# Substitutions in a minibinder against a putative pre-16S rRNA nuclease

A largely helical surface that mixes nonpolar, amide and charged side chains poses a chemical problem: a binder must cover the nonpolar groups without leaving polar ones stripped of water and unpaired. Here that surface belongs to a putative pre-16S rRNA nuclease from Bacillota, possibly one domain of the protein.

Target sequence: MRILGLDVGSRTIGVACSDPLLLTAQGMETIRRQSQKKDFARLKEIIKEKDVHRVVVGKPRHMNGDYSENMEKIEQFVSELKKVLPEMEFVYWDERLTTVMATQVLMEGNVRREKRKQFVDKMAAVLILQNYLDAQGG

Starting binder, 76 residues: MIEIYKGSDDQYKVFIRTDNGLFSFLFQRDPDDPSVVYAFLVTHGEKPLSKSDLEEVKMVARLIFPNAKEIFIIYR

The two are predicted to dock like this:
Amino acid sequence: MRILGLDVGSRTIGVACSDPLLLTAQGMETIRRQSQKKDFARLKEIIKEKDVHRVVVGKPRHMNGDYSENMEKIEQFVSELKKVLPEMEFVYWDERLTTVMATQVLMEGNVRREKRKQFVDKMAAVLILQNYLDAQGG
Amino acid sequence: MIEIYKGSDDQYKVFIRTDNGLFSFLFQRDPDDPSVVYAFLVTHGEKPLSKSDLEEVKMVARLIFPNAKEIFIIYR
């Protein structure tokens, strides 16, 4: 039984899944949002395939002052998702480390910043889930 | 103290105990460039990472990924 992590955005949903021993988070995919019906259908497929028993949903980042509106959108998303997954446990998770991503990069080479930033942004769901797993003791 | 847990060939969870606390990292190899490794800080210790802590993180990343040429430590 695994735990799923979600980074819910306006245009995408980042998806990460734990291993069966609940130790590590791995990225699965990024769902490009189309319609609620299609988005939820994909999530239900993943949940069944991976035998997910808990969904961790990241709270919005505090970086740009839109926190209240973004939190309402996430709460609405989860409320609608609960209707099609009534027995699923949902947990909101506040990742305290979301605000300082550009502070320190140690480099021994010349990796392009644009490529690095794109990858770091895609890791959001993984980091949310990993932070949750570590807080649960492992 | 250093504890290393393999998630996949390209991803490891690493715990590092320093004088500044227990830190956990997700070490992730770049999917497009096998010489690039990211060390994402997941859980910070009681105090900020010091310069010596950062050098230790780089050392562990090279131990896990010996062909890494560039190591990016992402933290808050």

All structures and binding effects described here are inferred by computation, and none is observed experimentally. Each mutant is compared with the template, the best design up to that point, and every substitution is in the binder. The starting design is the first template and has no reliable placement on the target.

## p.Leu26Ala + p.Pro31Lys + p.Tyr75Asn + p.Arg76Lys

This mutant is computed to be unfavorable and is set aside. It trims a leucine in strand 3, replaces a rigid loop proline with a flexible lysine, and alters the two C-terminal residues. Neither it nor the template docks convincingly, so contacts cannot explain the decline.

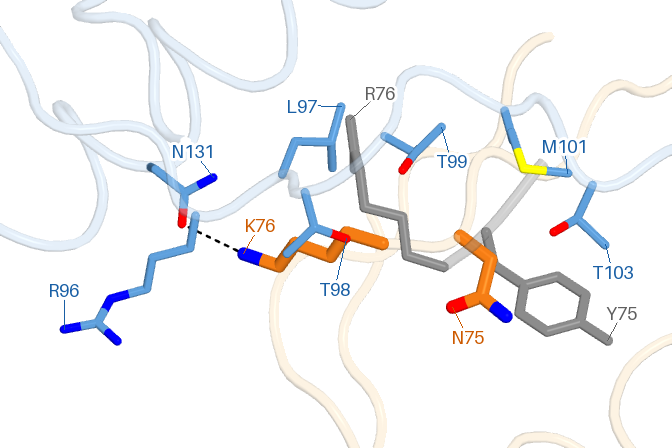
Close-up of p.Arg76Lys and p.Tyr75Asn, with old side chains in gray, new ones in orange and target residues, including Arg96, Leu97 and Met101, in blue. In every panel, a dashed line is a polar contact in that particular model; the text follows the consensus of the predictions, so the two can differ.

## p.Gln11Met + p.Lys13Arg

The pair comes out about level in the prediction, and the template stands. Both positions lie in strand 2, where methionine removes a hydrogen-bonding amide and arginine preserves a positive charge. Placement on the target remains uncertain.

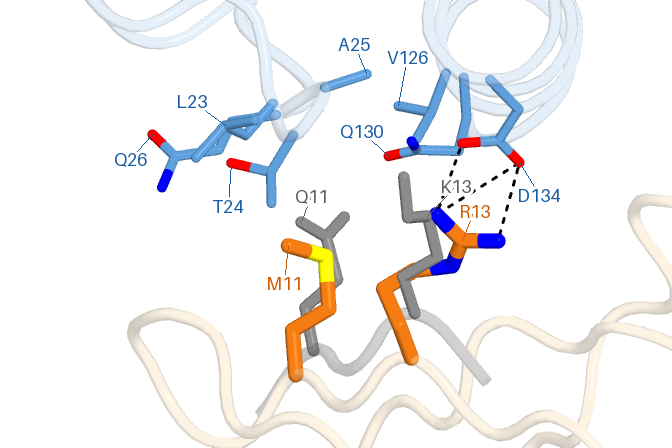
The p.Lys13Arg and p.Gln11Met substitutions with target residues including Gln26, Gln130 and Asp134.

## p.Val42Ala

Alanine here comes out behind in the prediction, so valine stays. Beta-branched residues suit strands, and losing the branch may weaken strand 4 or remove useful nonpolar surface. No dependable interface is available to distinguish these possibilities.

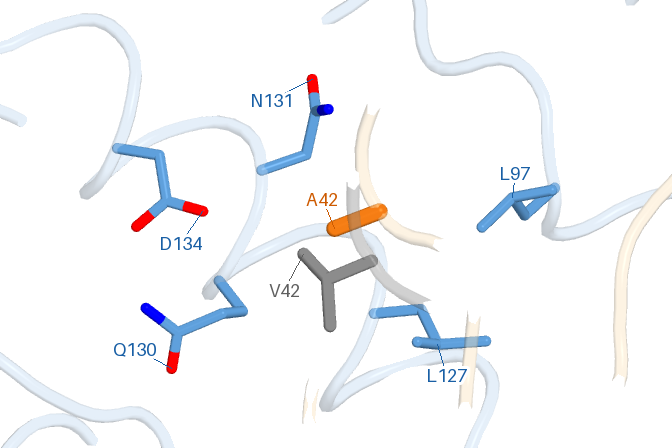
The p.Val42Ala substitution with target Leu127, Gln130 and Asn131.

## p.Arg62Gln

The substitution is computed to be roughly neutral and is not retained. It removes a positive charge from the binder's helix while keeping a polar side chain. Neither residue has a trustworthy target contact.

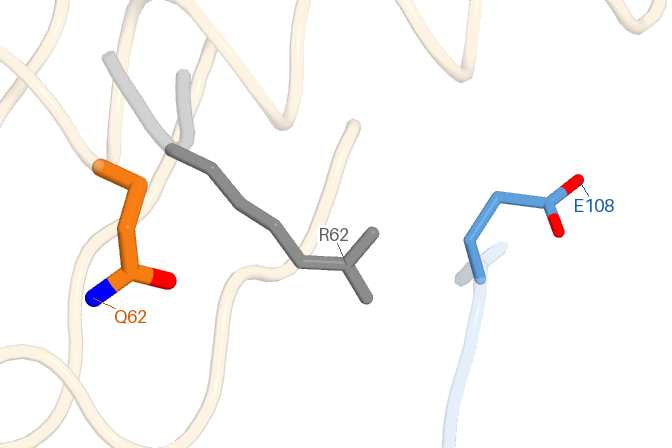
The p.Arg62Gln substitution with target Glu108.

## p.Phe72Tyr + p.Arg76Thr

This combination leaves the prediction essentially unchanged, and the template is kept. A hydroxyl is added to a ring in strand 5, and the terminal residue becomes short and uncharged. The binder still lacks a defined position on the target.

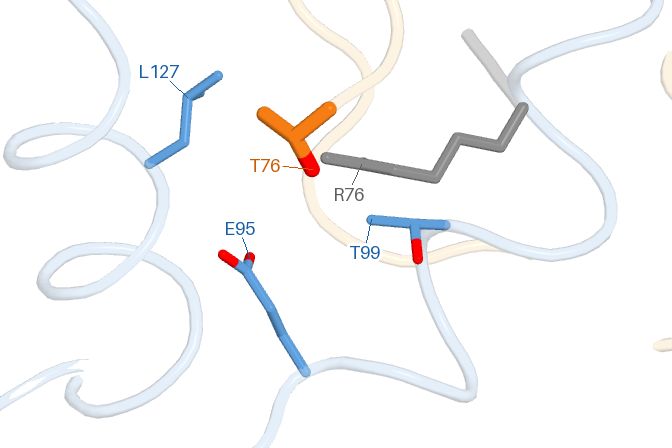
The p.Arg76Thr substitution, with the old binder overlaid on the new pose and target Glu95, Thr99 and Leu127 drawn.

## p.Arg62Tyr + p.Lys69Gln

In the prediction this mutant comes out neither ahead nor behind, and it is not adopted. Positive charges are removed from the helix and the following loop, without any credible docking. As with glutamine at position 62, the template seems indifferent to losing that arginine.

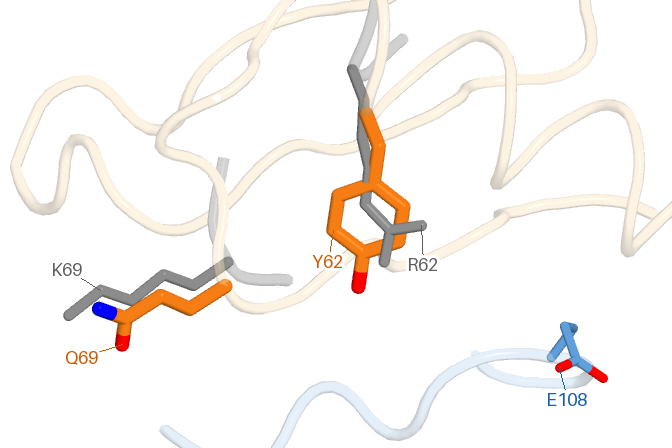
The p.Arg62Tyr and p.Lys69Gln substitutions with target Glu108.

## p.Lys13Ile + p.Leu26Arg + p.Ile71Met + p.Phe72Leu

Together these are computed to be unfavorable and are dropped. Strand 2 loses a charge, strand 3 gains one, and strand 5 gives up a beta-branched residue and an aromatic ring. Both mutants that replace Leu26 fall behind, but neither isolates it or supplies reliable contacts.

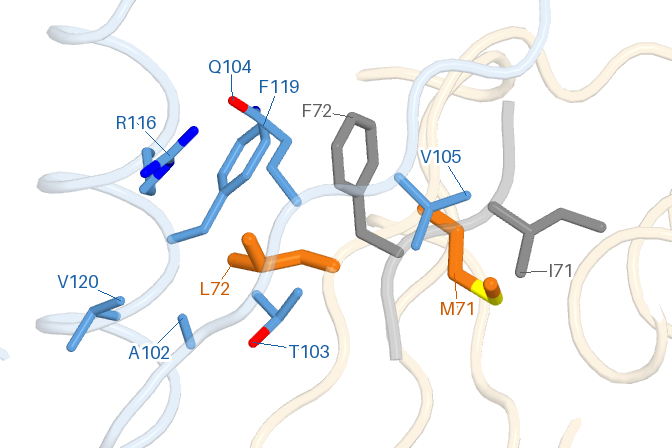
The p.Phe72Leu and p.Ile71Met substitutions with target residues including Gln104, Val105 and Phe119.

## p.Tyr38Arg + p.Glu70Ala + p.Ile73Leu + p.Tyr75Glu

The prediction puts this mutant behind the template, which is retained. Tyrosines in strand 4 and the tail become charged, while strand 5 loses an acid and exchanges isoleucine for its isomer. Reduced aromatic surface could matter, although the unresolved docking leaves the cause open.

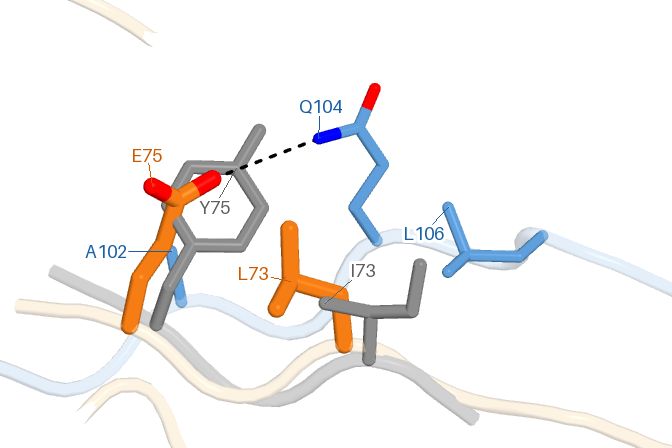
The p.Tyr75Glu and p.Ile73Leu substitutions with target Ala102, Gln104 and Leu106.

## p.Gln11Arg + p.Phe40Asp + p.Leu54Tyr + p.Arg76Ser

This set is computed to be unfavorable and is discarded. Aspartate, generally a poor strand former and costly to bury, replaces a ring in strand 4. It is a plausible liability, but strand 2, the helix and the terminus change too, and no contacts can be assigned.

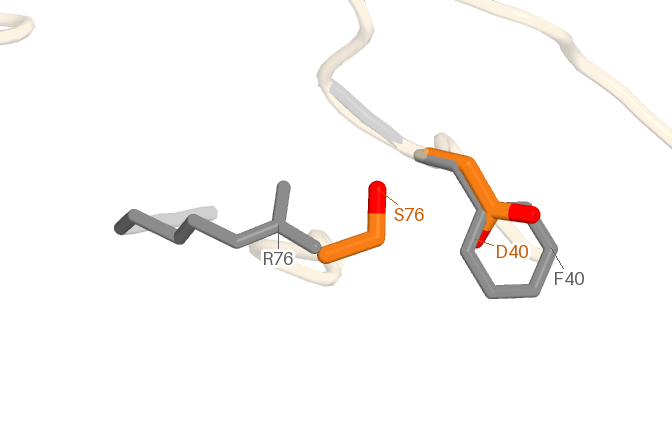
The p.Arg76Ser and p.Phe40Asp substitutions, with the old binder overlaid on the new pose and no target residue near enough to draw.

## p.Asp32Leu + p.Phe40Tyr + p.Phe72Tyr + p.Arg76Lys

The mutant comes out behind in the prediction, leaving the template in place. A loop acid becomes nonpolar, two strand rings gain hydroxyls, and the terminus stays basic. Tyr72 also occurs in an earlier neutral mutant, which weakly implicates the other substitutions, but there is no settled interface to inspect.

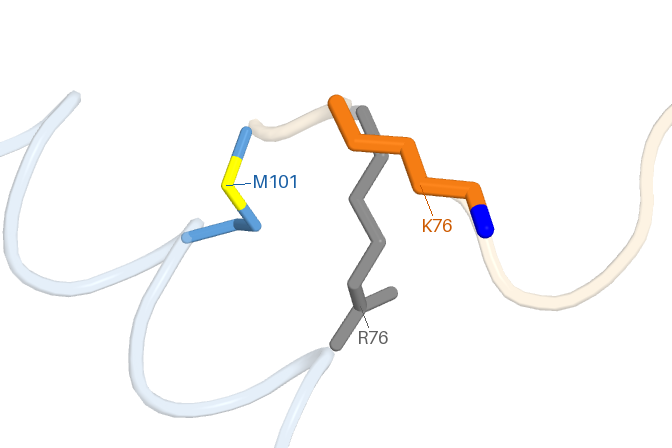
The p.Arg76Lys substitution, with the old binder overlaid on the new pose and target Met101 drawn.

## p.Leu41Met

Methionine is computed to make little difference and is not carried forward. It is a more flexible nonpolar residue of similar size, a conservative exchange within strand 4. Docking is ambiguous with either side chain.

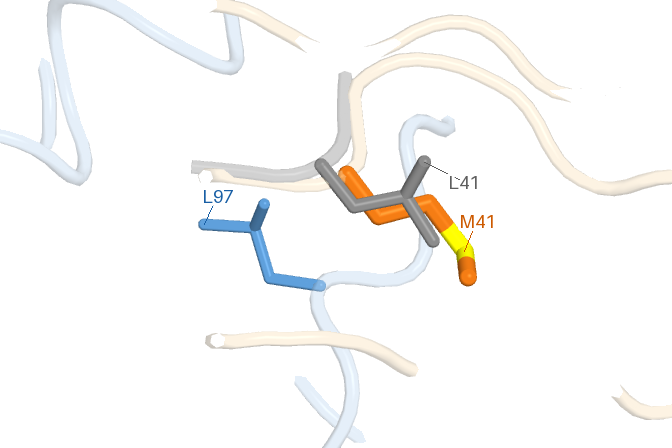
The p.Leu41Met substitution with target Leu97.

## p.Phe15Trp + p.Thr43Arg

This pair comes out far ahead in the prediction and becomes the template. Where no contacts could previously be trusted, a defined interface appears. Trp15 in strand 2 rests against target Asp134. Arg43 in strand 4 donates a hydrogen bond to target Asn131 and lies against Asp134 and Ala135.

The larger indole ring and the long arginine side chain plausibly reach a part of the target's C-terminal helix that phenylalanine and threonine cover poorly. Positive charge should also suit the surroundings of Asp134, although no salt bridge from Arg43 is modelled. Neither substitution is tested alone, so the credit belongs to the pair.

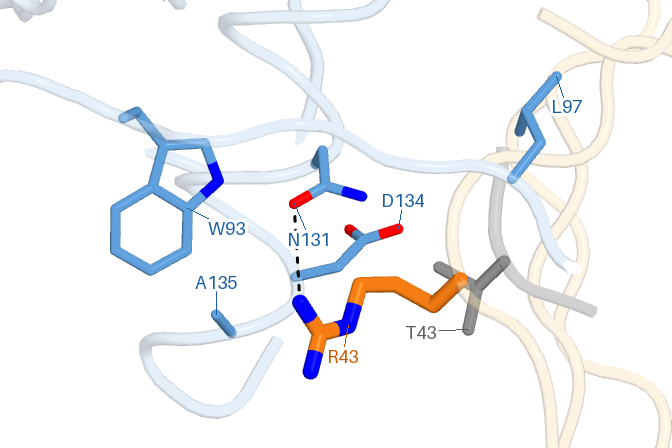
The p.Thr43Arg substitution with target residues including Asn131, Asp134 and Ala135.

## p.Lys51Glu

The charge reversal is computed to be favorable, and this mutant is the new template. Neither lysine nor glutamate at this helix position makes a persistent target contact. The binder shifts, and its Phe40 loses contact with target Val120.

These contacts do not explain the gain. Glutamate near the start of a helix can complement the helix dipole, so an indirect effect on the fold is one possibility.

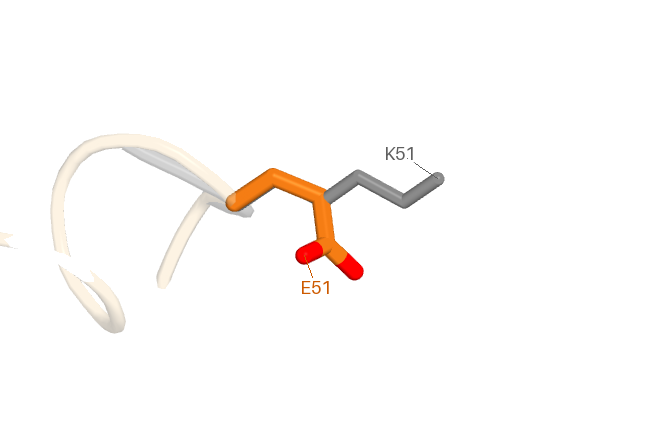
The p.Lys51Glu substitution, with the old binder overlaid on the new pose and no target residue near enough to draw.

## p.Asp32Glu + p.Tyr38Phe + p.Phe40Leu + p.Arg43Lys

This mutant is computed to be strongly unfavorable and is rejected. In the template, loop residue Asp32 forms a salt bridge with target Lys115. Along strand 4, Tyr38 lies against target Leu106 and Phe119 and hydrogen-bonds to Arg116. Phe40 covers target Ala102, Met123 and Leu127, while Arg43 meets Asp134 and Ala135. The mutant no longer docks reliably.

Each exchange looks conservative, yet glutamate lengthens the acid, phenylalanine lacks the hydroxyl, leucine lacks the flat ring, and lysine lacks the guanidinium group. The interface appears to depend on shape and hydrogen-bond geometry as well as charge and hydrophobicity, although the individual costs cannot be separated.

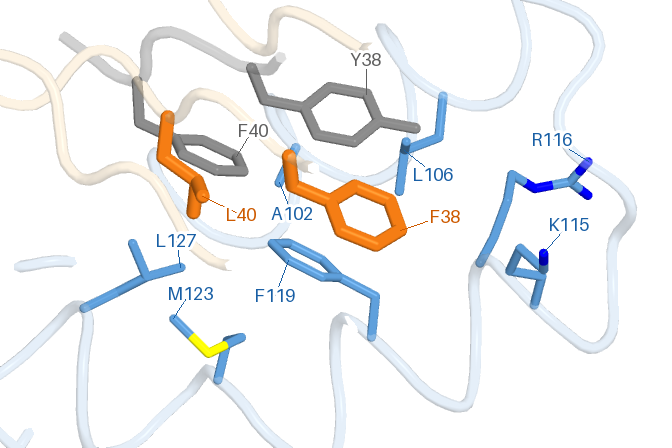
The p.Phe40Leu and p.Tyr38Phe substitutions with target residues including Leu106, Arg116, Phe119, Met123 and Leu127.

## p.Ser8Asn + p.Phe25Trp + p.Ile73Val + p.Arg76Asn

The combination comes out ahead in the prediction and replaces the template. In strand 1, Ser8 only grazes target Gln26, whereas Asn8 hydrogen-bonds to it. Position 25 in strand 3 has no lasting target contact with either ring. In strand 5, Val73 brushes target Gln104, where isoleucine has no stable contact.

At the terminus, Arg76 rests on target Met101, while Asn76 only skims Arg96, Leu97 and Val100. Binder Ser24 also gains contact with target Asp134. The longer reach of the Asn8 amide is a plausible contributor, but no mutant isolates it.

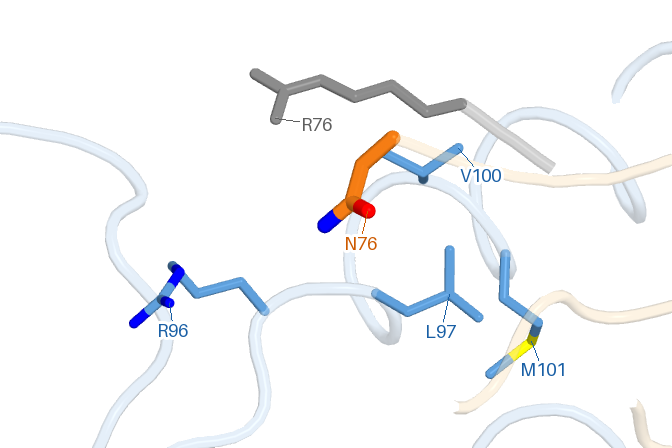
The p.Arg76Asn substitution with target Arg96, Leu97, Val100 and Met101.

## p.Phe40Pro

Proline is computed to be unfavorable, so phenylalanine is kept. Phe40 covers target Met101, Met123 and Leu127, whereas Pro40 meets Phe119 and Leu127 in a shifted pose. Binder Leu54 and Phe72 gain contacts with target Leu106 and Met107, respectively, and Arg62 forms a salt bridge with target Glu108. However, binder Ser24 leaves target Asp134, Pro31 leaves Phe119, and the Asp32 salt bridge to Lys115 breaks.

Proline offers less nonpolar surface and lacks the backbone NH used in strand pairing, which probably outweighs the new contacts. Mutants with aspartate, tyrosine or leucine here also fall behind, consistent with a preference for phenylalanine, though each carries other substitutions.

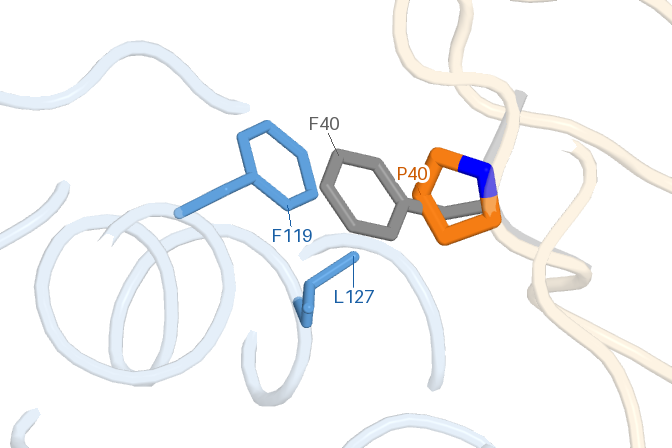
The p.Phe40Pro substitution, with the old binder overlaid on the new pose and target Phe119 and Leu127 drawn.

## The resulting design

The best design carries p.Ser8Asn + p.Phe15Trp + p.Phe25Trp + p.Thr43Arg + p.Lys51Glu + p.Ile73Val + p.Arg76Asn. It comes out far ahead of the start in the prediction, with a confidently modelled interface.

Final sequence: MIEIYKGNDDQYKVWIRTDNGLFSWLFQRDPDDPSVVYAFLVRHGEKPLSESDLEEVKMVARLIFPNAKEIFVIYN

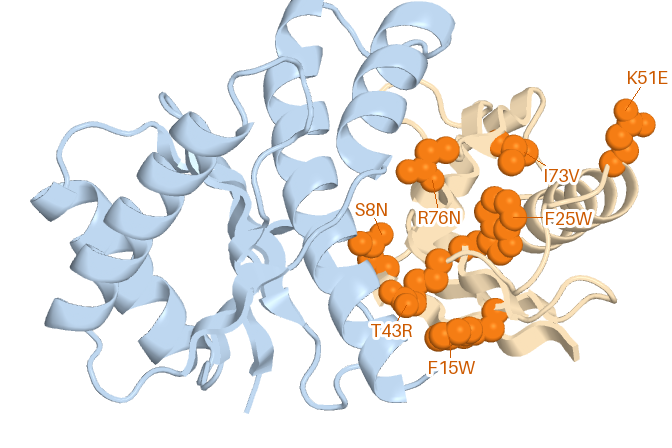
The whole final complex, with the target in pale blue, the binder in pale orange and side chains that differ from the start as orange spheres.

## What the predictions favor at this site

The predictions favor a sheet that lays nonpolar side chains across the target's helices. Binder Phe40 covers target Met101, Met123 and Leu127; Tyr38 meets Val105 and Phe119; Pro31 meets Val111 and Phe119; and Ile74 meets Val100, Met101 and Gln104. Beta-branched Val42 lies against target Gln130 and Asn131, with a backbone hydrogen bond to the latter.

Around target Asn131 and Asp134, they favor a large aromatic residue at binder position 15 together with arginine at 43, the pairing behind the largest computed gain. Binder Lys13 adds a salt bridge to Asp134, and Ser24 a hydrogen bond. At the edges, the binder amides Asn8 and Gln11 pair with target Gln26, while the loop acids Asp32 and Asp33 engage target Lys115 and Asn110, respectively. Away from the interface, glutamate is preferred to lysine at binder position 51.

The predictions argue against proline at binder position 40, against alanine at 42 (tested only in the starting design), and against exchanging Asp32, Tyr38, Phe40 and Arg43 together for merely similar residues.